Editing a nanobody against Entamoeba profilin

The target is profilin from Entamoeba: MSVIWEEPIYRFVVGPHKGNGGAICGNDGGVWGRSETLDISFEEARACSRIFYHPTTALPFSLSGVSFEVKSISEDETVNWITAKSPKYKCGCTLVETGTGYVIGYYDSPITEEENLKATLQLARHVTERGY

The starting nanobody, numbered sequentially along its chain: QVQLQESGGGLVQAGDSLRLSCTTSGSTSSIYAVGWFRQAPGEEREFGASINIYGGTNYADSVKGRFTISRDNAKNTVYLQMNSLKAEDTAVYYCAATRNVFTRVEEFYQYWGQGTQVTVSS

Structure prediction before any mutation:
Amino acid sequence: MSVIWEEPIYRFVVGPHKGNGGAICGNDGGVWGRSETLDISFEEARACSRIFYHPTTALPFSLSGVSFEVKSISEDETVNWITAKSPKYKCGCTLVETGTGYVIGYYDSPITEEENLKATLQLARHVTERGY
Amino acid sequence: QVQLQESGGGLVQAGDSLRLSCTTSGSTSSIYAVGWFRQAPGEEREFGASINIYGGTNYADSVKGRFTISRDNAKNTVYLQMNSLKAEDTAVYYCAATRNVFTRVEEFYQYWGQGTQVTVSS
């Protein structure tokens, strides 16, 4: 994993304690960077990218084999972020679309959904500003 | 190789407090979190609490507000302070360690202690 992709995950999400892990992914299932503690397969990353095309019919998806269900989507003119919760483990994640992919923020209590969403949006903005 | 050793279990009365300790040793640099699990007789082992390398804590609903997990890095020890103990807290308590962010998922814990018995009489 490249430092260019891993460093922003730690700077915006993990280091400020607004998420326990994260990832930066391409729309084709490429995992460009991730925190060491969050393992995401190619198939899982590819499935996540498809949620942005069909968020109202989104099936459960997984990260490291842990199932998540979509809870909320952005209500602006475009769908650009999604929140989800694991029904079994009560942890959550935020997915935010970028220009060429998307980013993931993962959290568990005491980190809140709102904190994780804000931090994951900042990560996505950082990635988009660099042309991705 | 990571080794974990629990201590501090015993017999107490309902309403009492008890502090469990979990000492870690070996190649601990890869460990993301230490957790406490418990198993009552005839029941499945269940998650109790966890603390990660950043000090973040998580609790099962059944112990939230009564149990507190903490860490002393100088002693390589994780503590579980158990207050207002109830008969249903009677169980073998295991500490365990994981490299994975999913700290409630028992299957992701690779290293386990032998367990310490906590018995709460009414």

All structures and binding effects described here come from prediction, not measurement.

The first candidate makes T57S and N58D in CDR2 and F102Y in CDR3. Thr57 grazes the target, Asn58 hydrogen-bonds to its Ser109, and Phe102 nestles among its Leu38, Leu63, Ser64, Val66, Phe68, Cys91 and Tyr106. Our model estimates that these edits greatly diminish binding, and it finds no reliable pose. That largely nonpolar pocket may not tolerate a hydroxyl, though the CDR2 edits could also contribute.

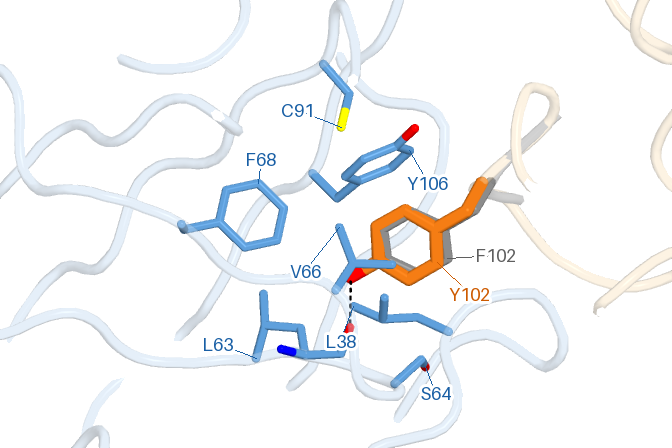
F102Y beside the target's Leu38, Leu63, Phe68 and Tyr106, with the old side chain gray, the new one orange and target residues blue. The close-ups each come from a single predicted structure, whose polar contacts are dashed; some don't hold up in repeat predictions, and the text doesn't count them.

Next come Y32S in CDR1, Y54F and T57L. Tyr32 hydrogen-bonds to the target's Asn20 and leans on its Thr37, Tyr54 lies against its Val14 and His17, and Thr57 brushes its Ser109 and Pro110. Owing to these edits, the predicted complex weakens sharply and its placement becomes uncertain. Serine probably cannot reach as far as Tyr32 does.

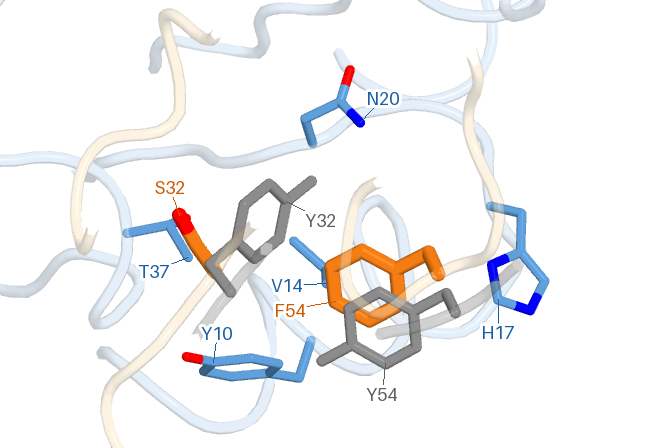
Y54F and Y32S with the target's Val14, His17, Asn20 and Thr37.

Another candidate combines N58K, N100L and F108T. Asn58 bonds to the target's Ser109, while in CDR3 Asn100 skims its Thr37 and Phe108 rests on its Val66. Once these are in the sequence, expected affinity is much lower. With no trustworthy pose, the loss cannot be traced to any one edit.

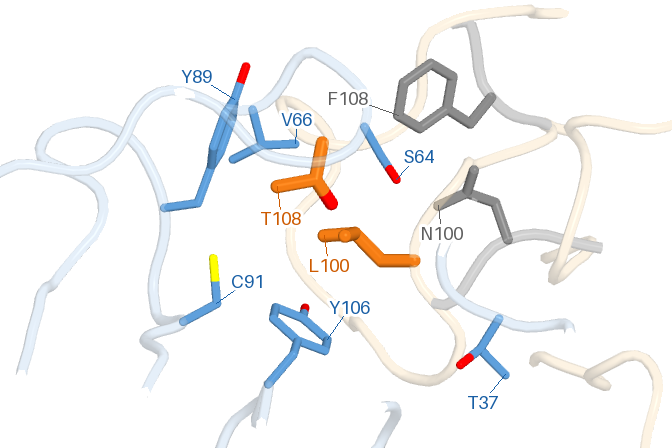
N100L and F108T near the target's Thr37, Ser64 and Val66.

Y32S returns alongside F102W and V105A. These alter the tyrosine on the target's Asn20 and Thr37, the phenylalanine in the pocket, and a CDR3 valine touching the target's Tyr89. Under this variant, the modelled interaction is strongly disfavoured, with no settled docking. Tryptophan may be too bulky for the pocket, and alanine too short to reach Tyr89.

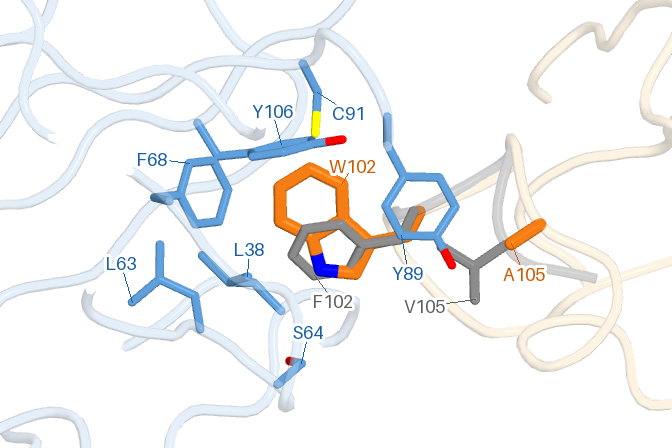
F102W and V105A, overlaid on the earlier pose, with the target's Leu38, Phe68, Tyr89 and Tyr106.

Now Y54F and T57S accompany F102A and F108I, changing the ring on the target's Val14 and His17, the peripheral threonine, the pocket residue and the ring on the target's Val66. The model estimates far poorer binding and cannot place the nanobody with confidence. Alanine would leave the pocket mostly empty, which seems the likeliest cost.

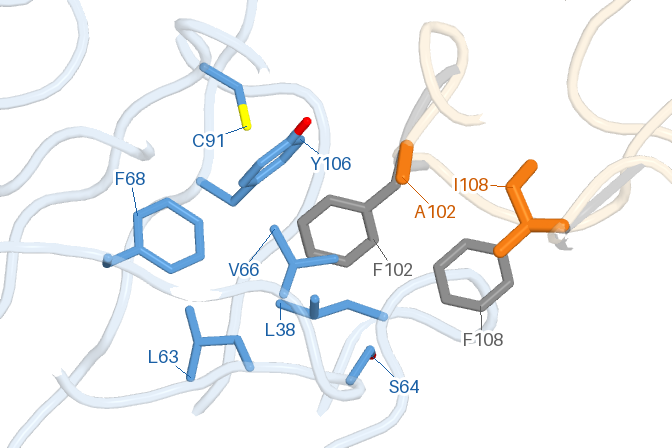
F102A and F108I, overlaid on the earlier pose, with the target's Leu38, Leu63, Val66 and Phe68.

The next set is Y32N, T57Y, V101Y and R104W. Besides Tyr32 and Thr57, it replaces Val101, which fits among the target's Asn20, Thr37, Leu38 and Tyr106 and pairs backbones with Thr37, and Arg104, which lies on the target's Tyr89 and bonds to its backbone. With these edits, the computed complex is much weaker and has no dependable geometry. A tyrosine could well crowd the snug site that valine occupies.

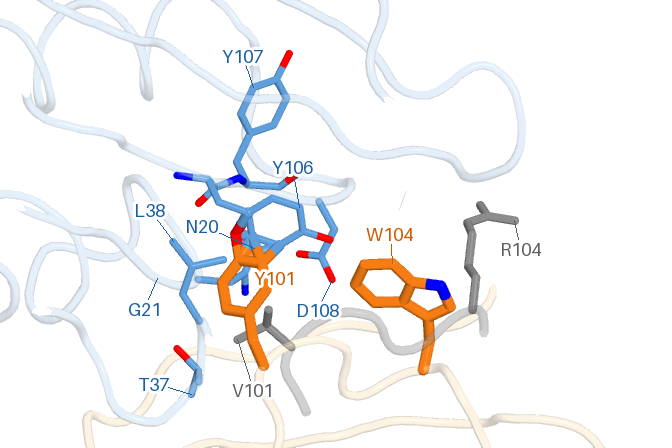
V101Y and R104W with the target's Asn20, Thr37, Leu38, Tyr106 and Asp108.

N100D and F108K follow, replacing the asparagine that skims the target's Thr37 and the phenylalanine on its Val66. Once they are in place, predicted affinity is higher, and this becomes the best design so far. Lys108 lies along the target's Ser64, hydrogen-bonding to its side chain and backbone. Asp100 makes only glancing contact, and Tyr54 slips off the target's Val14. This edge of the pocket seems to suit a long hydrogen-bond donor, although the edits are not tested apart.

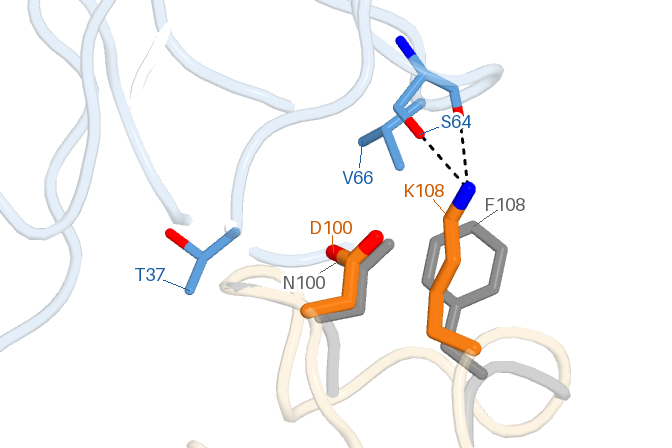
F108K and N100D with the target's Thr37, Ser64 and Val66.

On that background come N52K and Y54D in CDR2, with R104E. Asn52 just reaches the target's Asn20, Tyr54 rests on its His17, and Arg104 now adds a salt bridge with its Asp108 to the Tyr89 contacts. Under this variant, the predicted interaction is favoured, and all three edits carry forward. Lys52 takes over the bridge to Asp108 and bonds to the backbone of the target's Ser109. Glu104 lies against the target's Tyr89 and Lys90, bonding to the Lys90 backbone, while Asp54 only brushes His17. Moving the positive charge to CDR2 plausibly satisfies the target's aspartate while freeing residue 104 to engage Lys90.

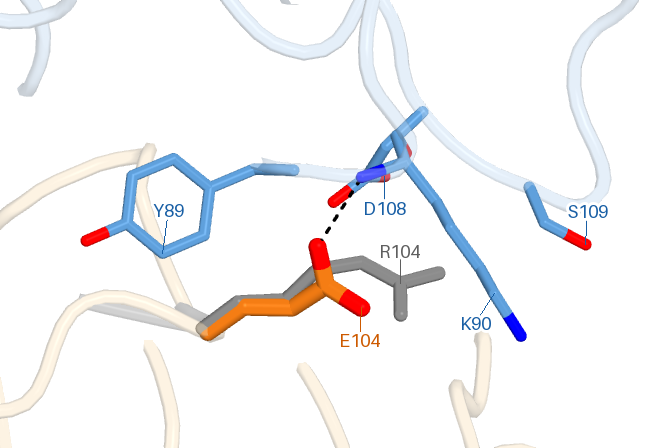
R104E with the target's Tyr89, Lys90, Asp108 and Ser109.

The next candidate carries G56N, Y59F, T103S and V105F. Gly56 has no steady partner, the Tyr59 backbone bonds to the target's Lys90, Thr103 grazes its Asp108, and Val105 touches its Tyr89. Our model estimates that these edits diminish binding. Asn56 gains the target's Pro110 and Phe105 spreads over its Val66, Tyr89 and Cys91, but residues 59 and 104 both let go of Lys90. The added packing apparently does not repay that loss.

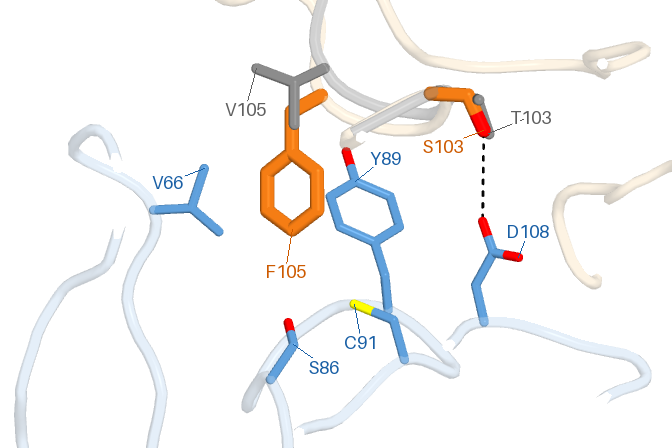
V105F and T103S with the target's Val66, Tyr89, Cys91 and Asp108.

R99G, E104Y and K108Q all fall in CDR3. Arg99 skims the target's Thr37, Glu104 holds its Tyr89 and Lys90, and Lys108 holds its Ser64. Owing to these edits, the modelled complex weakens greatly. Tyr104 keeps the glutamate's contacts, but Gln108 retains only the bond to the Ser64 backbone. That looser grip may matter, as may extra loop flexibility from Gly99.

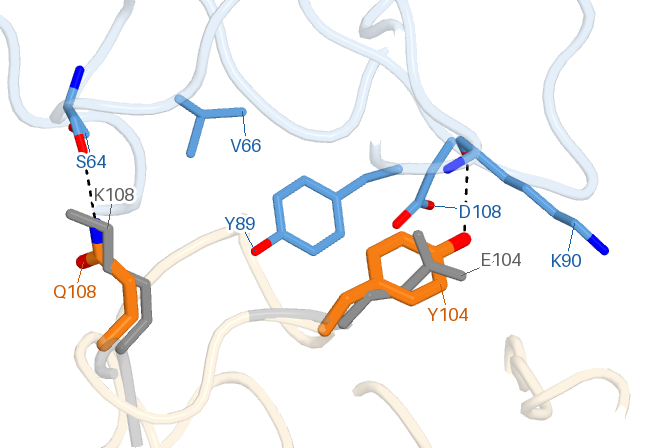
E104Y and K108Q with the target's Ser64, Val66, Tyr89 and Lys90.

Then come R99D, T103V, E104Q and Q110S. Arg99 and Thr103 lightly touch the target's Thr37 and Asp108 respectively, Glu104 sits on its Tyr89 and Lys90, and Gln110 has no lasting contact. Once these are introduced, expected affinity is higher, giving a new best design so far. The edited positions keep essentially the same contacts, so these do not explain the gain. Gln104 does show that holding the Lys90 backbone needs no negative charge.

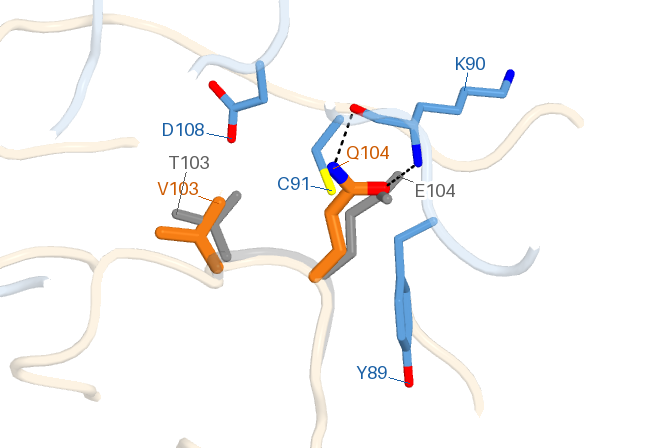
E104Q and T103V with the target's Tyr89, Lys90, Cys91 and Asp108.

From there, Y32R and K108R replace the tyrosine on the target's Thr37 and the lysine bonded to its Ser64. Under this variant, the computed interaction is heavily disfavoured. Arg32 only grazes the target's Asn20 and Glu36, and Arg108 bonds to the Ser64 backbone alone. Val101 loses its packing and backbone pairing with Thr37, though a different hydrogen bond forms there, and Phe102 loses the target's Leu63. These flanking residues may therefore help seat the CDR3 tip, and positive charge alone seems insufficient at 108.

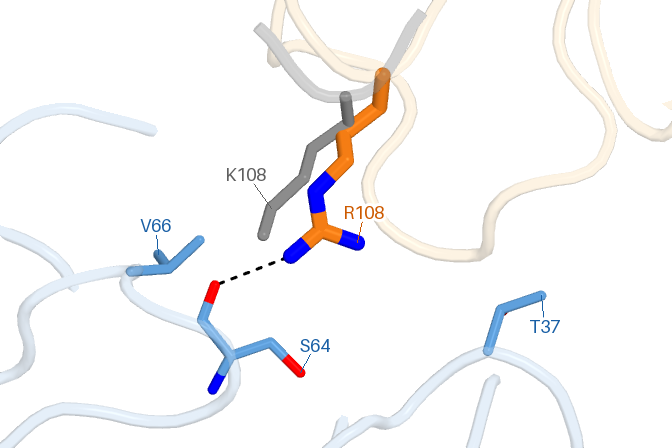
K108R with the target's Thr37, Ser64 and Val66.

K52N, D99R and Q104R each restore a starting residue. Lys52 engages the target's Asp108 and Ser109, Asp99 brushes its Thr37, and Gln104 holds its Tyr89 and Lys90. The model estimates a large drop in binding. Arg104 reclaims the bridge to Asp108 but leaves Tyr89 and Lys90, and Asn52 merely grazes the target's Asn20, while Lys108 regains some packing on its Ser64. This supports the inference that Asp108 is better served from position 52.

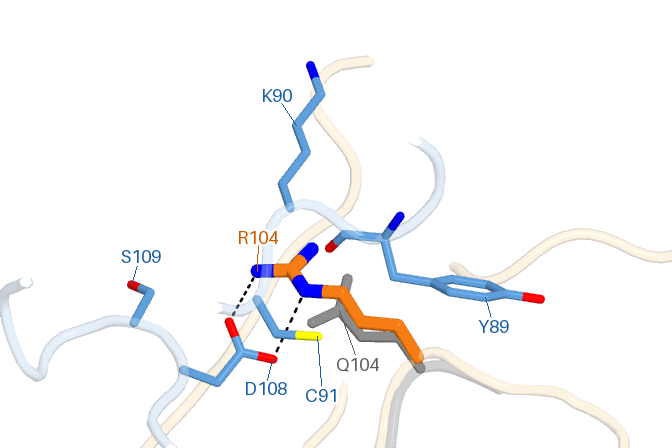
Q104R with the target's Tyr89, Lys90, Asp108 and Ser109.

Y32R is now joined by K52L and V105I, changing the residues on the target's Thr37, Asp108 and Tyr89 respectively. As a result, the predicted complex weakens severely and no convincing pose emerges. Leucine cannot form the lysine's salt bridge, but Y32R is also suspect after its earlier appearance.

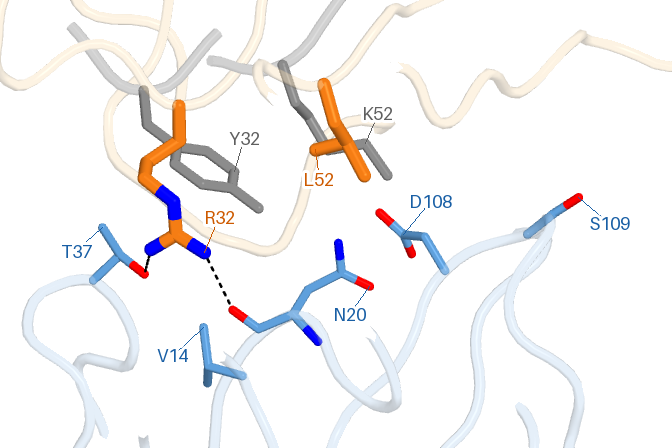
Y32R and K52L with the target's Asn20, Thr37, Asp108 and Ser109.

Another candidate makes N58T, D99Q and V101D. Asn58 now only skims the target's Asp108 and Ser109, Asp99 skims its Thr37, and Val101 remains tucked against its Leu38 and Tyr106. With these in the sequence, expected affinity is far lower and the docking is unresolved. Burying a carboxylate in the valine's place would probably be costly.

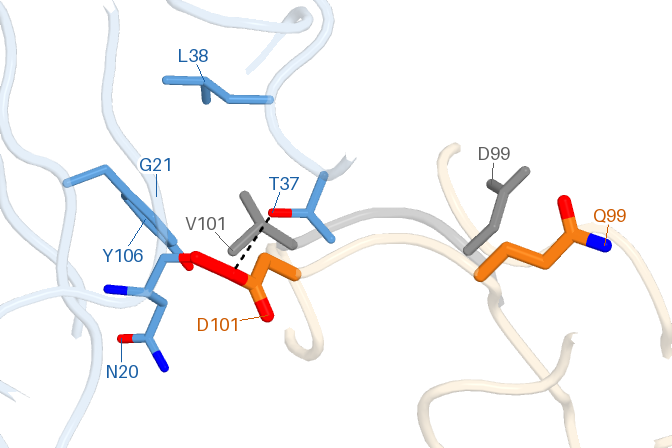
V101D and D99Q with the target's Asn20, Thr37, Leu38 and Tyr106.

K52N, D54Y, V103P and Q104E come next. Lys52 bridges to the target's Asp108, Asp54 grazes its His17 and Asn20, Val103 grazes Asp108, and Gln104 lies on its Tyr89 and Lys90. Under this variant, the modelled interaction is strongly disfavoured, without a credible pose. Glu104 is accommodated in an earlier design, so the likelier causes are leaving Asp108 without a positive partner and constraining the CDR3 tip with proline.

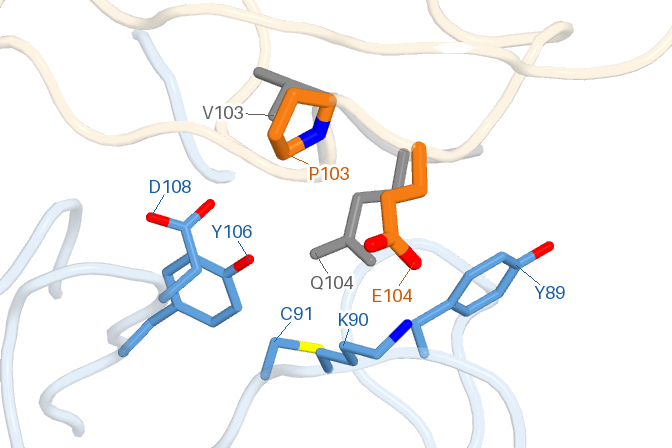
Q104E and V103P with the target's Tyr89, Lys90, Tyr106 and Asp108.

The best design overall carries N52K, Y54D, R99D, N100D, T103V, R104Q, F108K and Q110S. It has a confidently modelled interface and is predicted to bind far better than the start.

Its sequence is: QVQLQESGGGLVQAGDSLRLSCTTSGSTSSIYAVGWFRQAPGEEREFGASIKIDGGTNYADSVKGRFTISRDNAKNTVYLQMNSLKAEDTAVYYCAATDDVFVQVEEKYSYWGQGTQVTVSS

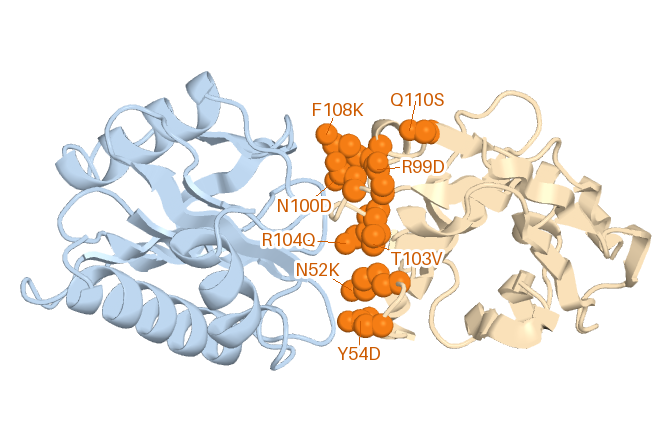
The final complex, with profilin pale blue, the nanobody pale orange and side chains that differ from the start as orange spheres.

Against this profilin, the predictions favour a hydrophobic CDR3 tip, with Phe102 in the pocket lined by the target's Leu38, Leu63, Val66, Phe68 and Tyr106, and a compact Val101 pairing backbones with its Thr37. Tyr32 also leans on Thr37, and Val105 on the target's Tyr89. Around that core they favour well-placed polar groups: Lys52 for the target's Asp108 and Ser109, Lys108 for its Ser64, and glutamine or glutamate at 104 for its Lys90 backbone, with framework Asp61 forming a salt bridge to that same lysine.

They argue against resizing or adding polarity to 101 and 102, replacing Tyr32, giving up either new lysine, or gaining packing at the expense of the target's Lys90. Every candidate changes several residues, so these preferences are inferred from combinations and none is established for a single edit.